# Designing a small binder for a charged, greasy helical surface

How does a small protein hold on to a surface where arginines and lysines sit beside oily side chains, with acidic residues close by? A binder here has to answer positive charge, negative charge and grease at once, all within a few helical turns. The target is a DUF86 domain-containing protein from Microbacteriaceae, and the binder is a 71-residue minibinder.

Nothing here was measured in a laboratory: the structures are predicted, and each effect is called from how a prediction model rates the interface.

Target sequence: MRRTDRECLQDALDHLTVLQAHLAESDRDDQMVMDAAALRLSAAIDSVALVSEETRKGAIDGSSWRLIKSMRNRIVHAYGFMDPAVLRATFDDDIGGFERDVRRLLETLRIG

Starting binder sequence: QREALREILDLLRRLAAGDIDSDETLRDVLAAIEAVAEEEDEDDEEDDDLWFQIYIELRKYRRRRRRRRRQ

Folding the sequences together gives this model.
């Protein structure tokens, strides 16, 4: 059974929820916590990547998408060279907006 | 367009360093970023290192701008 755009967006939200729980419940200087959160971020972005471009553009502009995709690629391909301060700043500044965009998009699909 | 991305990155670095402080320049840079993103094939991972550097510099500039406004 193929995953629908709605299912992919729900998968992304589920990953982001676990990510937020890790950050809320644990010491952000803990490497294990940061590694788990980074994995969840990359999984959330990959889930959104499975969504059709037309649907994704409903809430996420092209430049924002390209920029966050570059973070996912750094996590997947070169995590050992990632500056931890950049990752923490992403969690502090950008995750909330990304989650809101994904949630808004999912609600649009529930109506349609 | 690797040349366009390098030009964007150079301008962002100058903005973040304070060498240029122009709302017009920022607006032009953001428009250029959107134009390049719209032209790229969605499956194309070419130039990811440049895109990641653009992400870093844009975030630095936005944080620095917020601090400056509060002082």

The target offers positive charge at R66, K69 and R74, nonpolar surface at L67, M71, V86 and A89, and negative charge at D61, D93 and D94. The binder meets it with its second helix, its third helix and the acidic loop between them. Each variant below edits the reference, meaning the best design so far, which at first is the starting binder.

## 1. Position 56

I56, on the binder's third helix, packs on the target's V86. Would a larger nonpolar side chain do as well? The edit is I to F at position 56.

Predicted binding is reduced, so the reference stays. The model finds no clear placement for this variant, so there are no new contacts to read. One possible reason is size: the phenylalanine ring may be too bulky for the space beside V86.

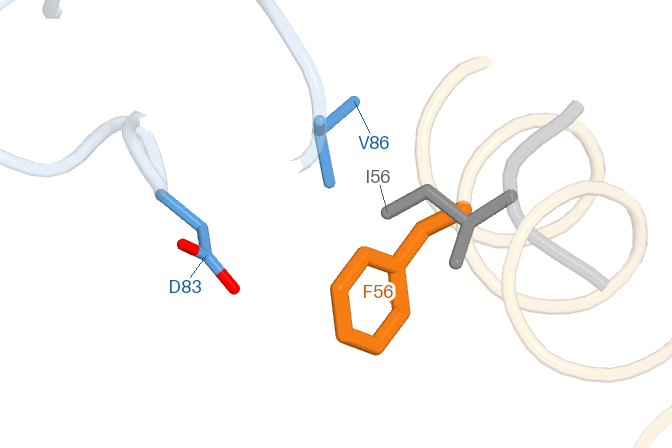
The edit I to F at position 56, with the old side chain gray, the new one orange, and the target's D83 and V86 blue. Dashes in these pictures mark polar contacts in a single prediction; the text follows the consensus of the predictions, so the two can differ.

## 2. Positions 33 and 52

I33, on the second helix, only grazes the target's S63. F52, on the third, packs on the target's S70, M71, R74 and M82. What follows from I to H at position 33 together with F to M at position 52?

A large predicted loss, and the reference is kept. Again the model settles on no clear pose. Methionine lacks the aromatic ring that covered four target residues, which may matter, but the two edits cannot be separated.

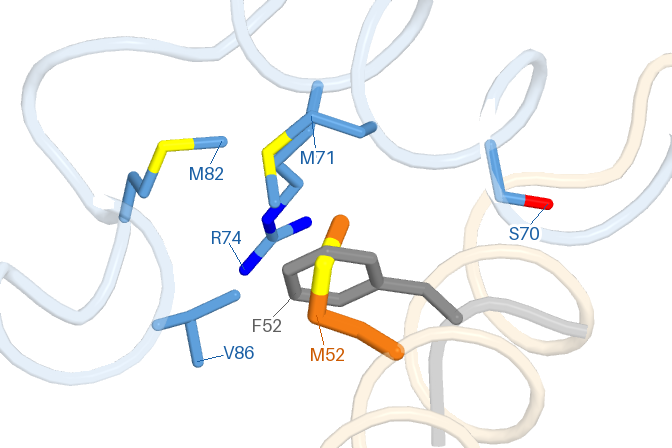
The edit F to M at position 52, near the target's S70, M71, R74, M82 and V86.

## 3. Positions 42 and 55

E42, in the loop, forms a salt bridge with the target's R56 but also lies near the like-charged E53. Y55, on the third helix, packs on the target's L67, M71 and D94 and hydrogen-bonds to T90 and D94. Can the binder take E to Q at position 42 and Y to R at position 55?

Predicted binding is essentially unchanged, and the edits are not carried forward. Q42 makes no steady contact with the target. R55 keeps the bond to T90 and forms a salt bridge with D94, but no longer packs on M71. A likely reading is that the new charge pairing offsets the lost contacts.

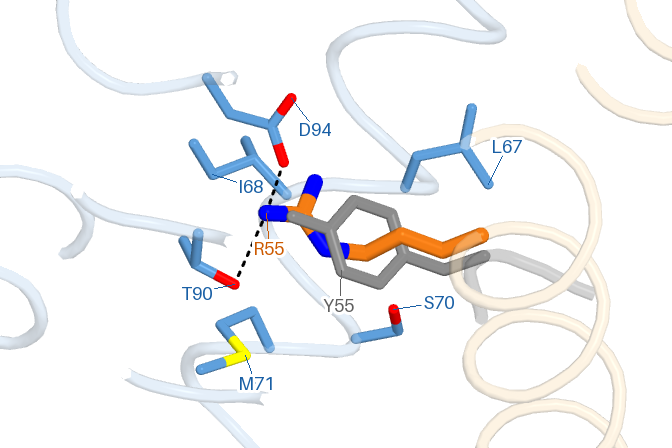
The edit Y to R at position 55, near the target's L67, I68, S70, M71, T90 and D94.

## 4. Positions 46 and 49

Near the start of the third helix, E46 hydrogen-bonds to the target's R66 through its own backbone, and D49 forms a salt bridge with the target's R74. Do E to P at position 46 and D to E at position 49 disturb this?

Hardly: the variant is predicted to bind about as tightly as before, and the reference stands. Both contacts survive, and the binder's E45 gains a salt bridge with K69 and a hydrogen bond to N73. Aspartate and glutamate carry the same charge, which probably explains why the pairing with R74 persists.

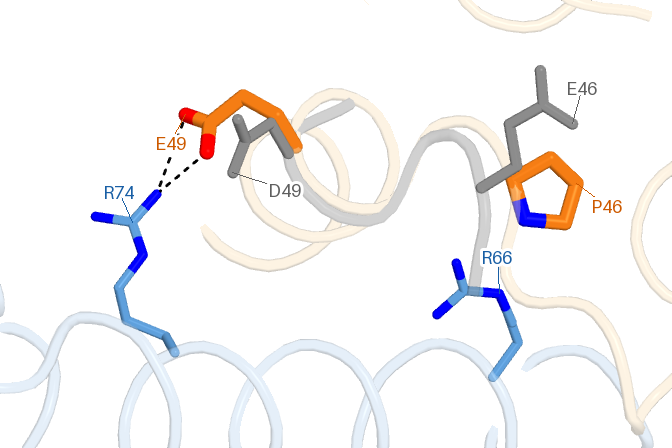
The edits E to P at position 46 and D to E at position 49, near the target's R66 and R74.

## 5. Position 33

Back to I33, which barely meets the target's S63. What does a longer, more flexible nonpolar side chain do there? The edit is I to M at position 33, alone.

It is expected to enhance affinity by a large margin, and M33 joins the reference. The new side chain packs on both S63 and L67 of the target. Methionine's reach probably lets it cover nonpolar surface that isoleucine left open.

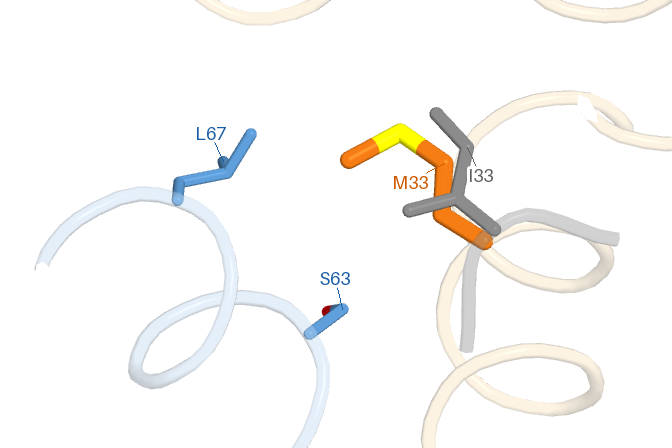
The edit I to M at position 33, near the target's S63 and L67.

## 6. Positions 33 and 58

M33 now packs on the target's S63 and L67, while L58, on the third helix, lightly touches L67. Would a stiffer nonpolar residue serve as well at 33? The edits are M to L at position 33 and L to Q at position 58.

This variant is predicted to bind more weakly, so M33 and L58 remain. L33 still packs on S63 but loses L67, and Q58 touches L67 as lightly as before. Leucine's shorter reach is a plausible cause, though the polar edit at 58 may share the blame.

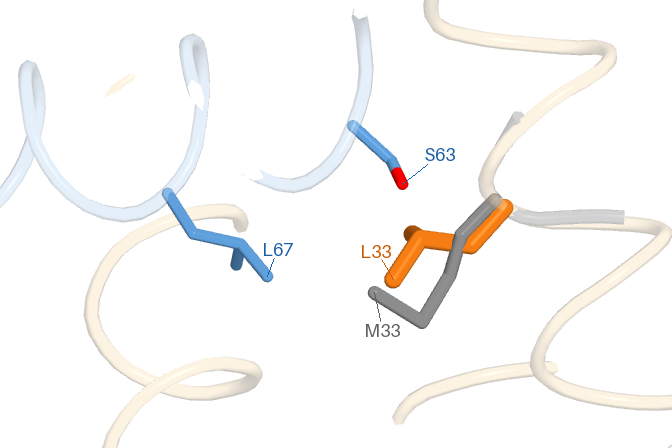
The edit M to L at position 33, near the target's S63 and L67.

## 7. Positions 55 and 59

In the reference, Y55 packs on the target's M71 and hydrogen-bonds to T90 and D94. R59, one turn further along, packs on A89 and forms a salt bridge with D93. What if Y becomes R at position 55 and R becomes F at position 59?

Predicted binding is reduced, and neither edit is kept. R55 holds T90 and pairs with D94, while F59 packs on A85, V86 and A89. The nonpolar contact at 59 grows, but the charge pairing with D93 goes, which may be part of the cost.

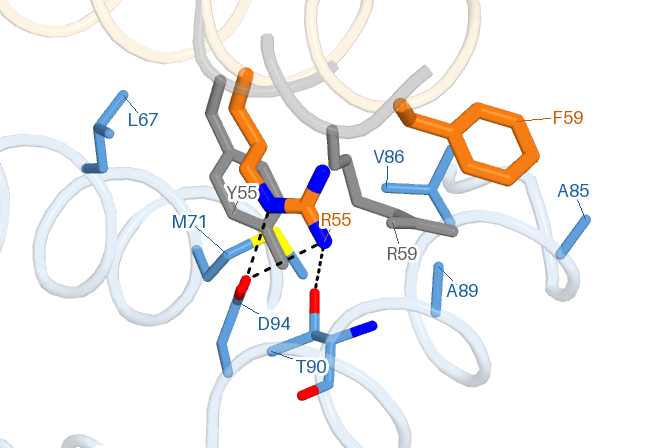
The edits Y to R at position 55 and R to F at position 59, near the target's L67, M71, A85, V86, A89, T90 and D94.

## 8. Positions 33 and 45

M33 packs on the target's S63 and L67, and E45 lightly touches R66 and N73. Could a polar side chain of similar length replace the methionine? The edits are M to Q at position 33 and E to N at position 45.

The answer is a large predicted loss, and the reference is unchanged. Q33 only grazes S63 and L67, and N45 has no steady contact. The polar end of glutamine is probably a poor match for L67, although the loss of charge at 45 could also contribute.

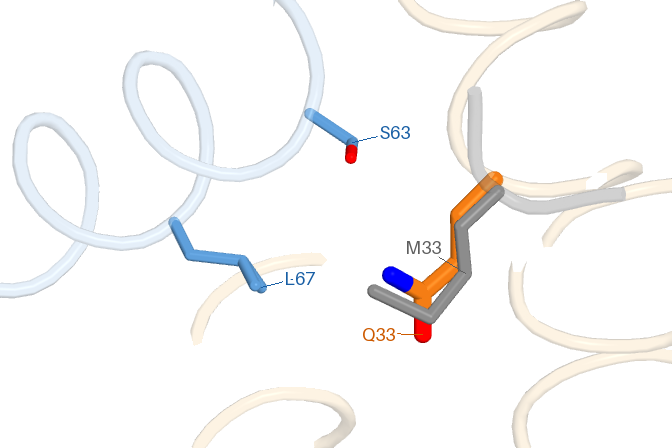
The edit M to Q at position 33, near the target's S63 and L67.

## 9. Position 48

D48, on the third helix, forms a salt bridge with the target's R66, and packs on and hydrogen-bonds to N73. Does one extra carbon matter if the charge is the same? The edit is D to E at position 48, alone.

It is expected to reduce affinity, so D48 stays. E48 keeps N73 but loses the salt bridge with R66. Since the charge is identical, the difference in length is the likely cause.

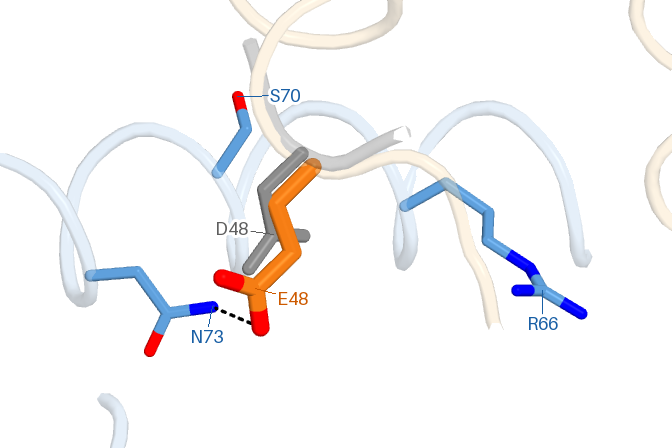
The edit D to E at position 48, near the target's R66, S70 and N73.

## 10. Positions 38, 45, 49 and 66

Here charge is stripped from four binder positions. E38 pairs with the target's K57, D49 with its R74, and the binder's own R66 with its D93, while E45 lightly touches the target's R66 and N73. What happens with E to M at position 38, E to A at position 45, D to A at position 49 and R to L at position 66?

The variant is predicted to bind more weakly, and none of the edits is adopted. All four new residues lack steady contact with the target. Losing three salt bridges is a reasonable explanation, but nothing shows which one matters most.

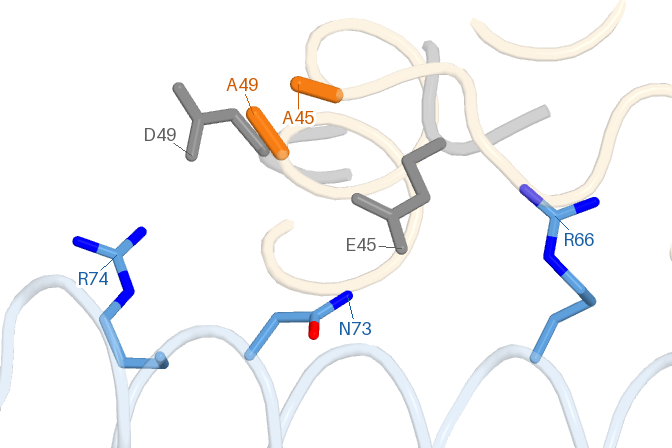
The edits D to A at position 49 and E to A at position 45, near the target's R66, N73 and R74.

## 11. Position 55

Y55 packs on the target's M71 and hydrogen-bonds to T90 and D94. How much depends on those polar contacts? The edit is Y to L at position 55, alone.

Very little, it seems: predicted binding is unchanged, and Y55 remains in the reference. L55 packs on L67 and M71, and the binder's R59 swaps its salt bridge with D93 for contacts with T90 and the backbone of V86. Added nonpolar contact may make up for the lost hydrogen bonds.

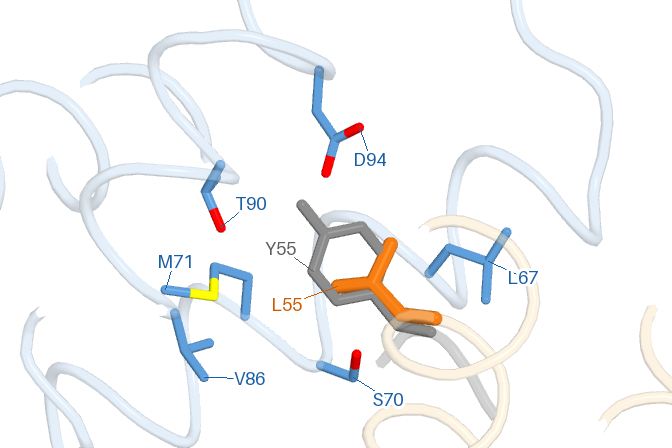
The edit Y to L at position 55, near the target's L67, S70, M71, V86, T90 and D94.

## 12. Positions 55 and 59

Now Y to L at position 55 comes with R to Q at position 59. The tyrosine touches the target's M71, T90 and D94; the arginine packs on A89 and pairs with D93. What does a neutral polar residue at 59 add?

A predicted gain, and both edits enter the reference. L55 packs on M71, while Q59 packs on A89 and hydrogen-bonds to T90, D94 and the backbone of V86. As Y to L alone left the prediction level, the gain seems to depend on Q59, at least beside L55. Its uncharged polar group suits this mixed patch, by inference.

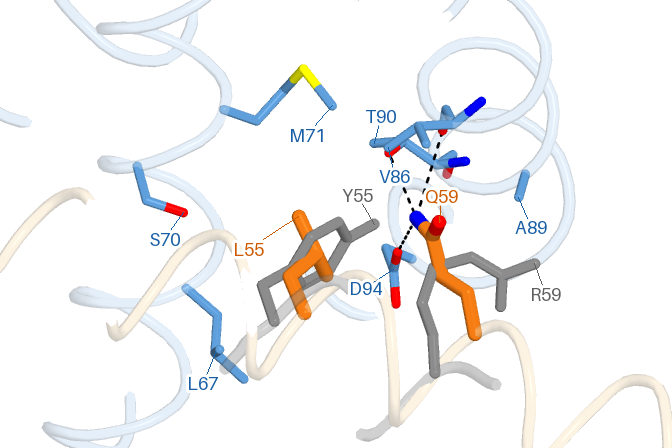
The edits R to Q at position 59 and Y to L at position 55, near the target's L67, S70, M71, V86, A89, T90 and D94.

## 13. Positions 2, 41, 43 and 49

R2 and D43 have no steady contact with the target, D41 hydrogen-bonds to its R66 through the binder's backbone, and D49 pairs with its R74. What comes of R to E at position 2, D to G at position 41, D to P at position 43 and D to L at position 49?

Predicted binding is improved, and all four edits are carried forward. G41 keeps its backbone bond, P43 now packs on R66, and L49 packs on R74 in place of the salt bridge. Nonpolar side chains can rest against the carbon chain of an arginine, which may help, but the gain belongs to the group. E2 still touches nothing.

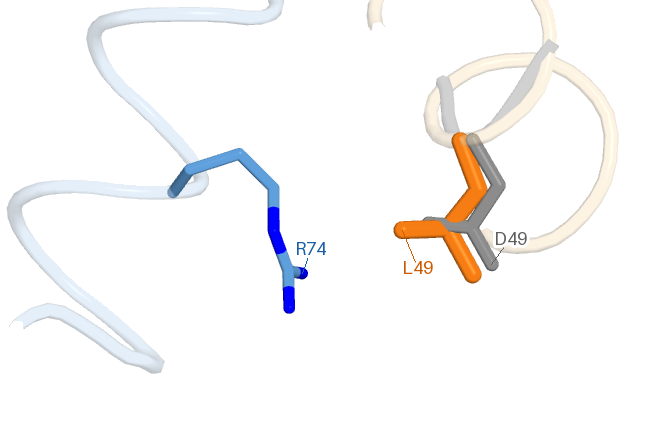
The edit D to L at position 49, near the target's R74.

## 14. Positions 59 and 62

Q59 contacts the target's V86, A89, T90 and D94, and R62 forms a salt bridge with D94. Would aromatic residues grip better? The edits are Q to W at position 59 and R to H at position 62.

There is a large predicted loss, and the reference holds. The whole binder shifts: W59 packs on A38, L39 and M82, and H62 on M82. Tryptophan's bulk may not fit where glutamine sat, though the missing charge at 62 could also play a part.

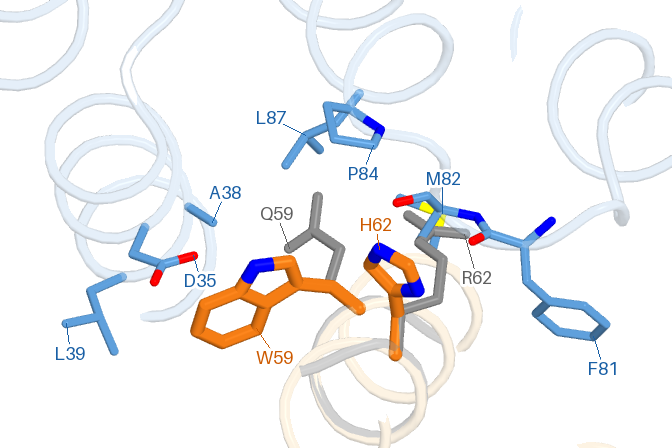
The edits Q to W at position 59 and R to H at position 62, with the old binder laid onto the new pose, near the target's D35, A38, L39, F81, M82, P84 and L87.

## 15. Positions 43, 52, 55 and 59

P43 packs on the target's R66; F52 on S70, M71, R74 and V86; L55 on L67 and M71; and Q59 bonds to V86, T90 and D94. What do P to A at position 43, F to L at position 52, L to Y at position 55 and Q to R at position 59 do together?

The variant is predicted to bind far more weakly, and no edit is kept. Y55 and R59 make polar contacts with T90 and D94, but A43 loses R66 and L52 reaches only M71 and R74. The smaller, non-aromatic side chain at 52 is one candidate among four.

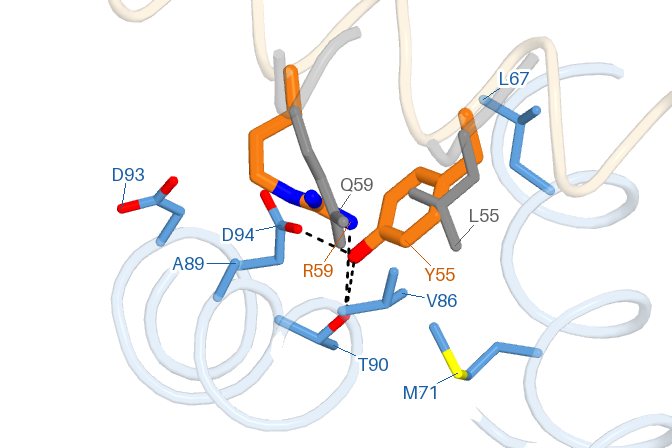
The edits Q to R at position 59 and L to Y at position 55, near the target's L67, M71, V86, A89, T90, D93 and D94.

## 16. Positions 48 and 59

D48 packs on the target's S70 and N73 and hydrogen-bonds to N73; Q59 holds V86, A89, T90 and D94. What if D becomes E at position 48 and Q becomes R at position 59?

Predicted binding is reduced, so D48 and Q59 stay. E48 keeps only its bond to N73. R59 actually gains contacts, including a salt bridge with D94, so its own contacts do not explain the loss. The longer acid at 48 may again fit less well.

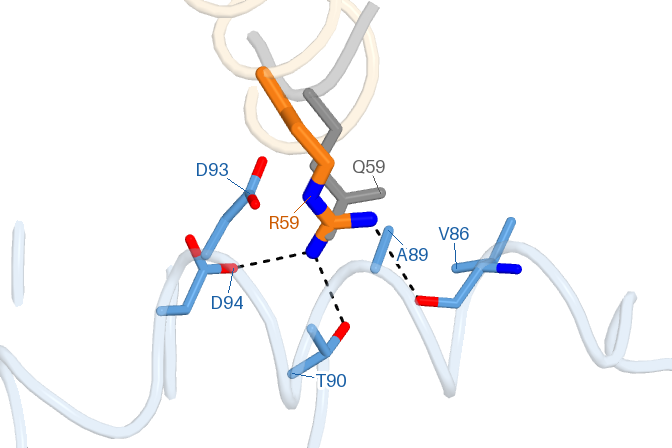
The edit Q to R at position 59, near the target's V86, A89, T90, D93 and D94.

## 17. Positions 34, 47, 49 and 56

E34 hydrogen-bonds to the target's S63 and to the backbone of G62 and S63, but sits near the like-charged D61. L49 packs on R74, I56 packs on V86, and D47 touches nothing steadily. Can the binder absorb E to Q at position 34, D to E at position 47, L to E at position 49 and I to V at position 56?

It can, with no clear predicted change, and the reference is retained. Q34 keeps every hydrogen bond, E49 forms a salt bridge with R74, V56 still packs on V86, and E47 remains without contact. Preserved contacts probably account for the level result, though opposing small effects could be hidden.

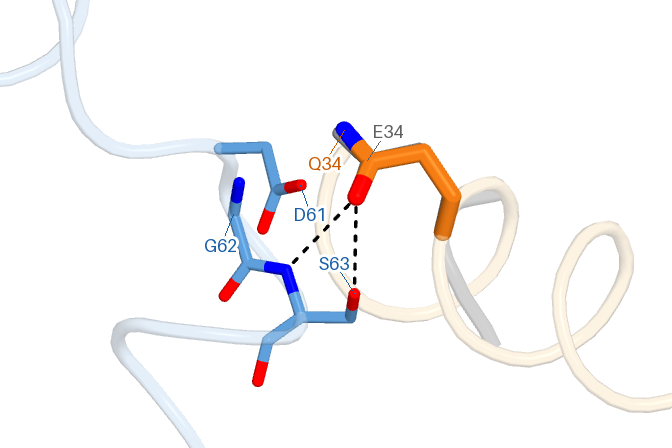
The edit E to Q at position 34, near the target's D61, G62 and S63.

## 18. Positions 37, 40, 49 and 52

A37 packs on the target's G62 and S63, E40 hydrogen-bonds to R66 through its own backbone, L49 packs on R74, and F52 covers S70, M71, R74 and V86. What follows from A to G at position 37, E to R at position 40, L to Y at position 49 and F to T at position 52?

A large predicted loss, and the reference does not change. The model offers no clear pose, so the new contacts are unknown. Threonine is small and lacks an aromatic ring, which may weaken the center of the interface, but any of the four edits could be responsible.

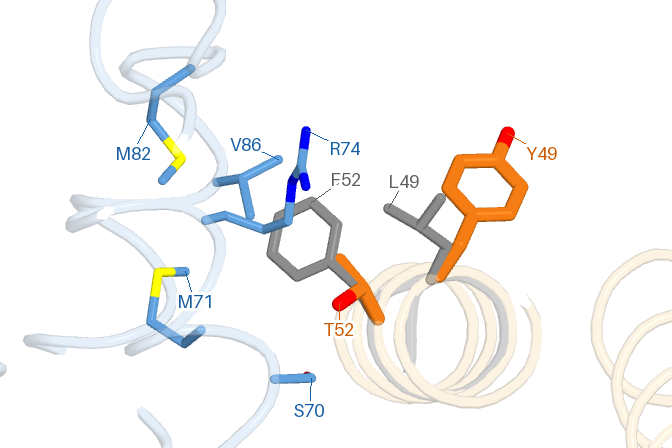
The edits F to T at position 52 and L to Y at position 49, with the variant laid onto the earlier design's pose, near the target's S70, M71, R74, M82 and V86.

## What this target wants from a binder

The best design overall is the reference set by the thirteenth variant. It carries I33M, Y55L, R59Q, R2E, D41G, D43P and D49L, and is predicted to bind far more tightly than the starting binder.

Final binder sequence: QEEALREILDLLRRLAAGDIDSDETLRDVLAAMEAVAEEEGEPDEEDDLLWFQILIELQKYRRRRRRRRRQ

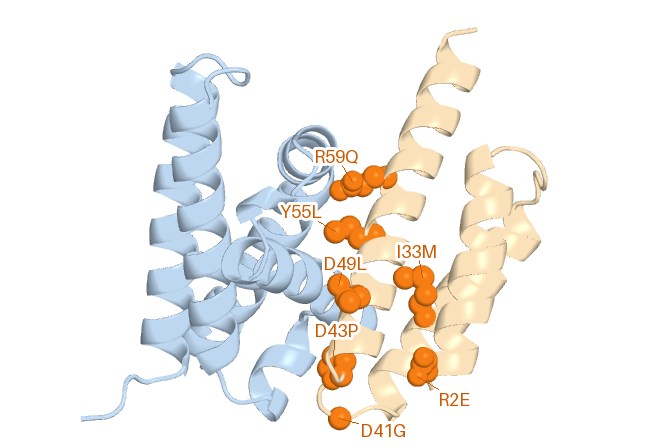
The whole final complex, with the target pale blue, the binder pale orange, and the side chains that differ from the start shown as orange spheres.

The predictions favor a long, flexible nonpolar side chain at position 33, where methionine covers the target's S63 and L67. This is the clearest lesson, since that edit was tried alone; leucine and glutamine did worse there, each alongside another edit. At 52 they favor keeping phenylalanine over S70, M71 and R74: methionine, leucine and threonine all appeared in variants with large predicted losses, though never alone.

Position 48 favors aspartate, as glutamate alone was predicted to be weaker. Position 59 favors glutamine beside L55, where it meets A89, T90, D94 and the backbone of V86; variants with phenylalanine, tryptophan or a return to arginine there fared worse, always with other edits. At 56, isoleucine suits V86, valine seems tolerated, and phenylalanine is best avoided.

Other positions are more forgiving. Leucine and tyrosine were level at 55 when compared directly, and 49 can face R74 with either an acid or leucine. Around these, the predictions favor keeping hydrogen bonds from 34 to S63 and positive charges at 62 and 66 facing D94 and D93, although the edits that removed those charges were never tested alone. The broad advice is to match each patch in kind: nonpolar reach over L67 and M71, acids of the right length near the basic residues, and no added bulk beside V86 and A89.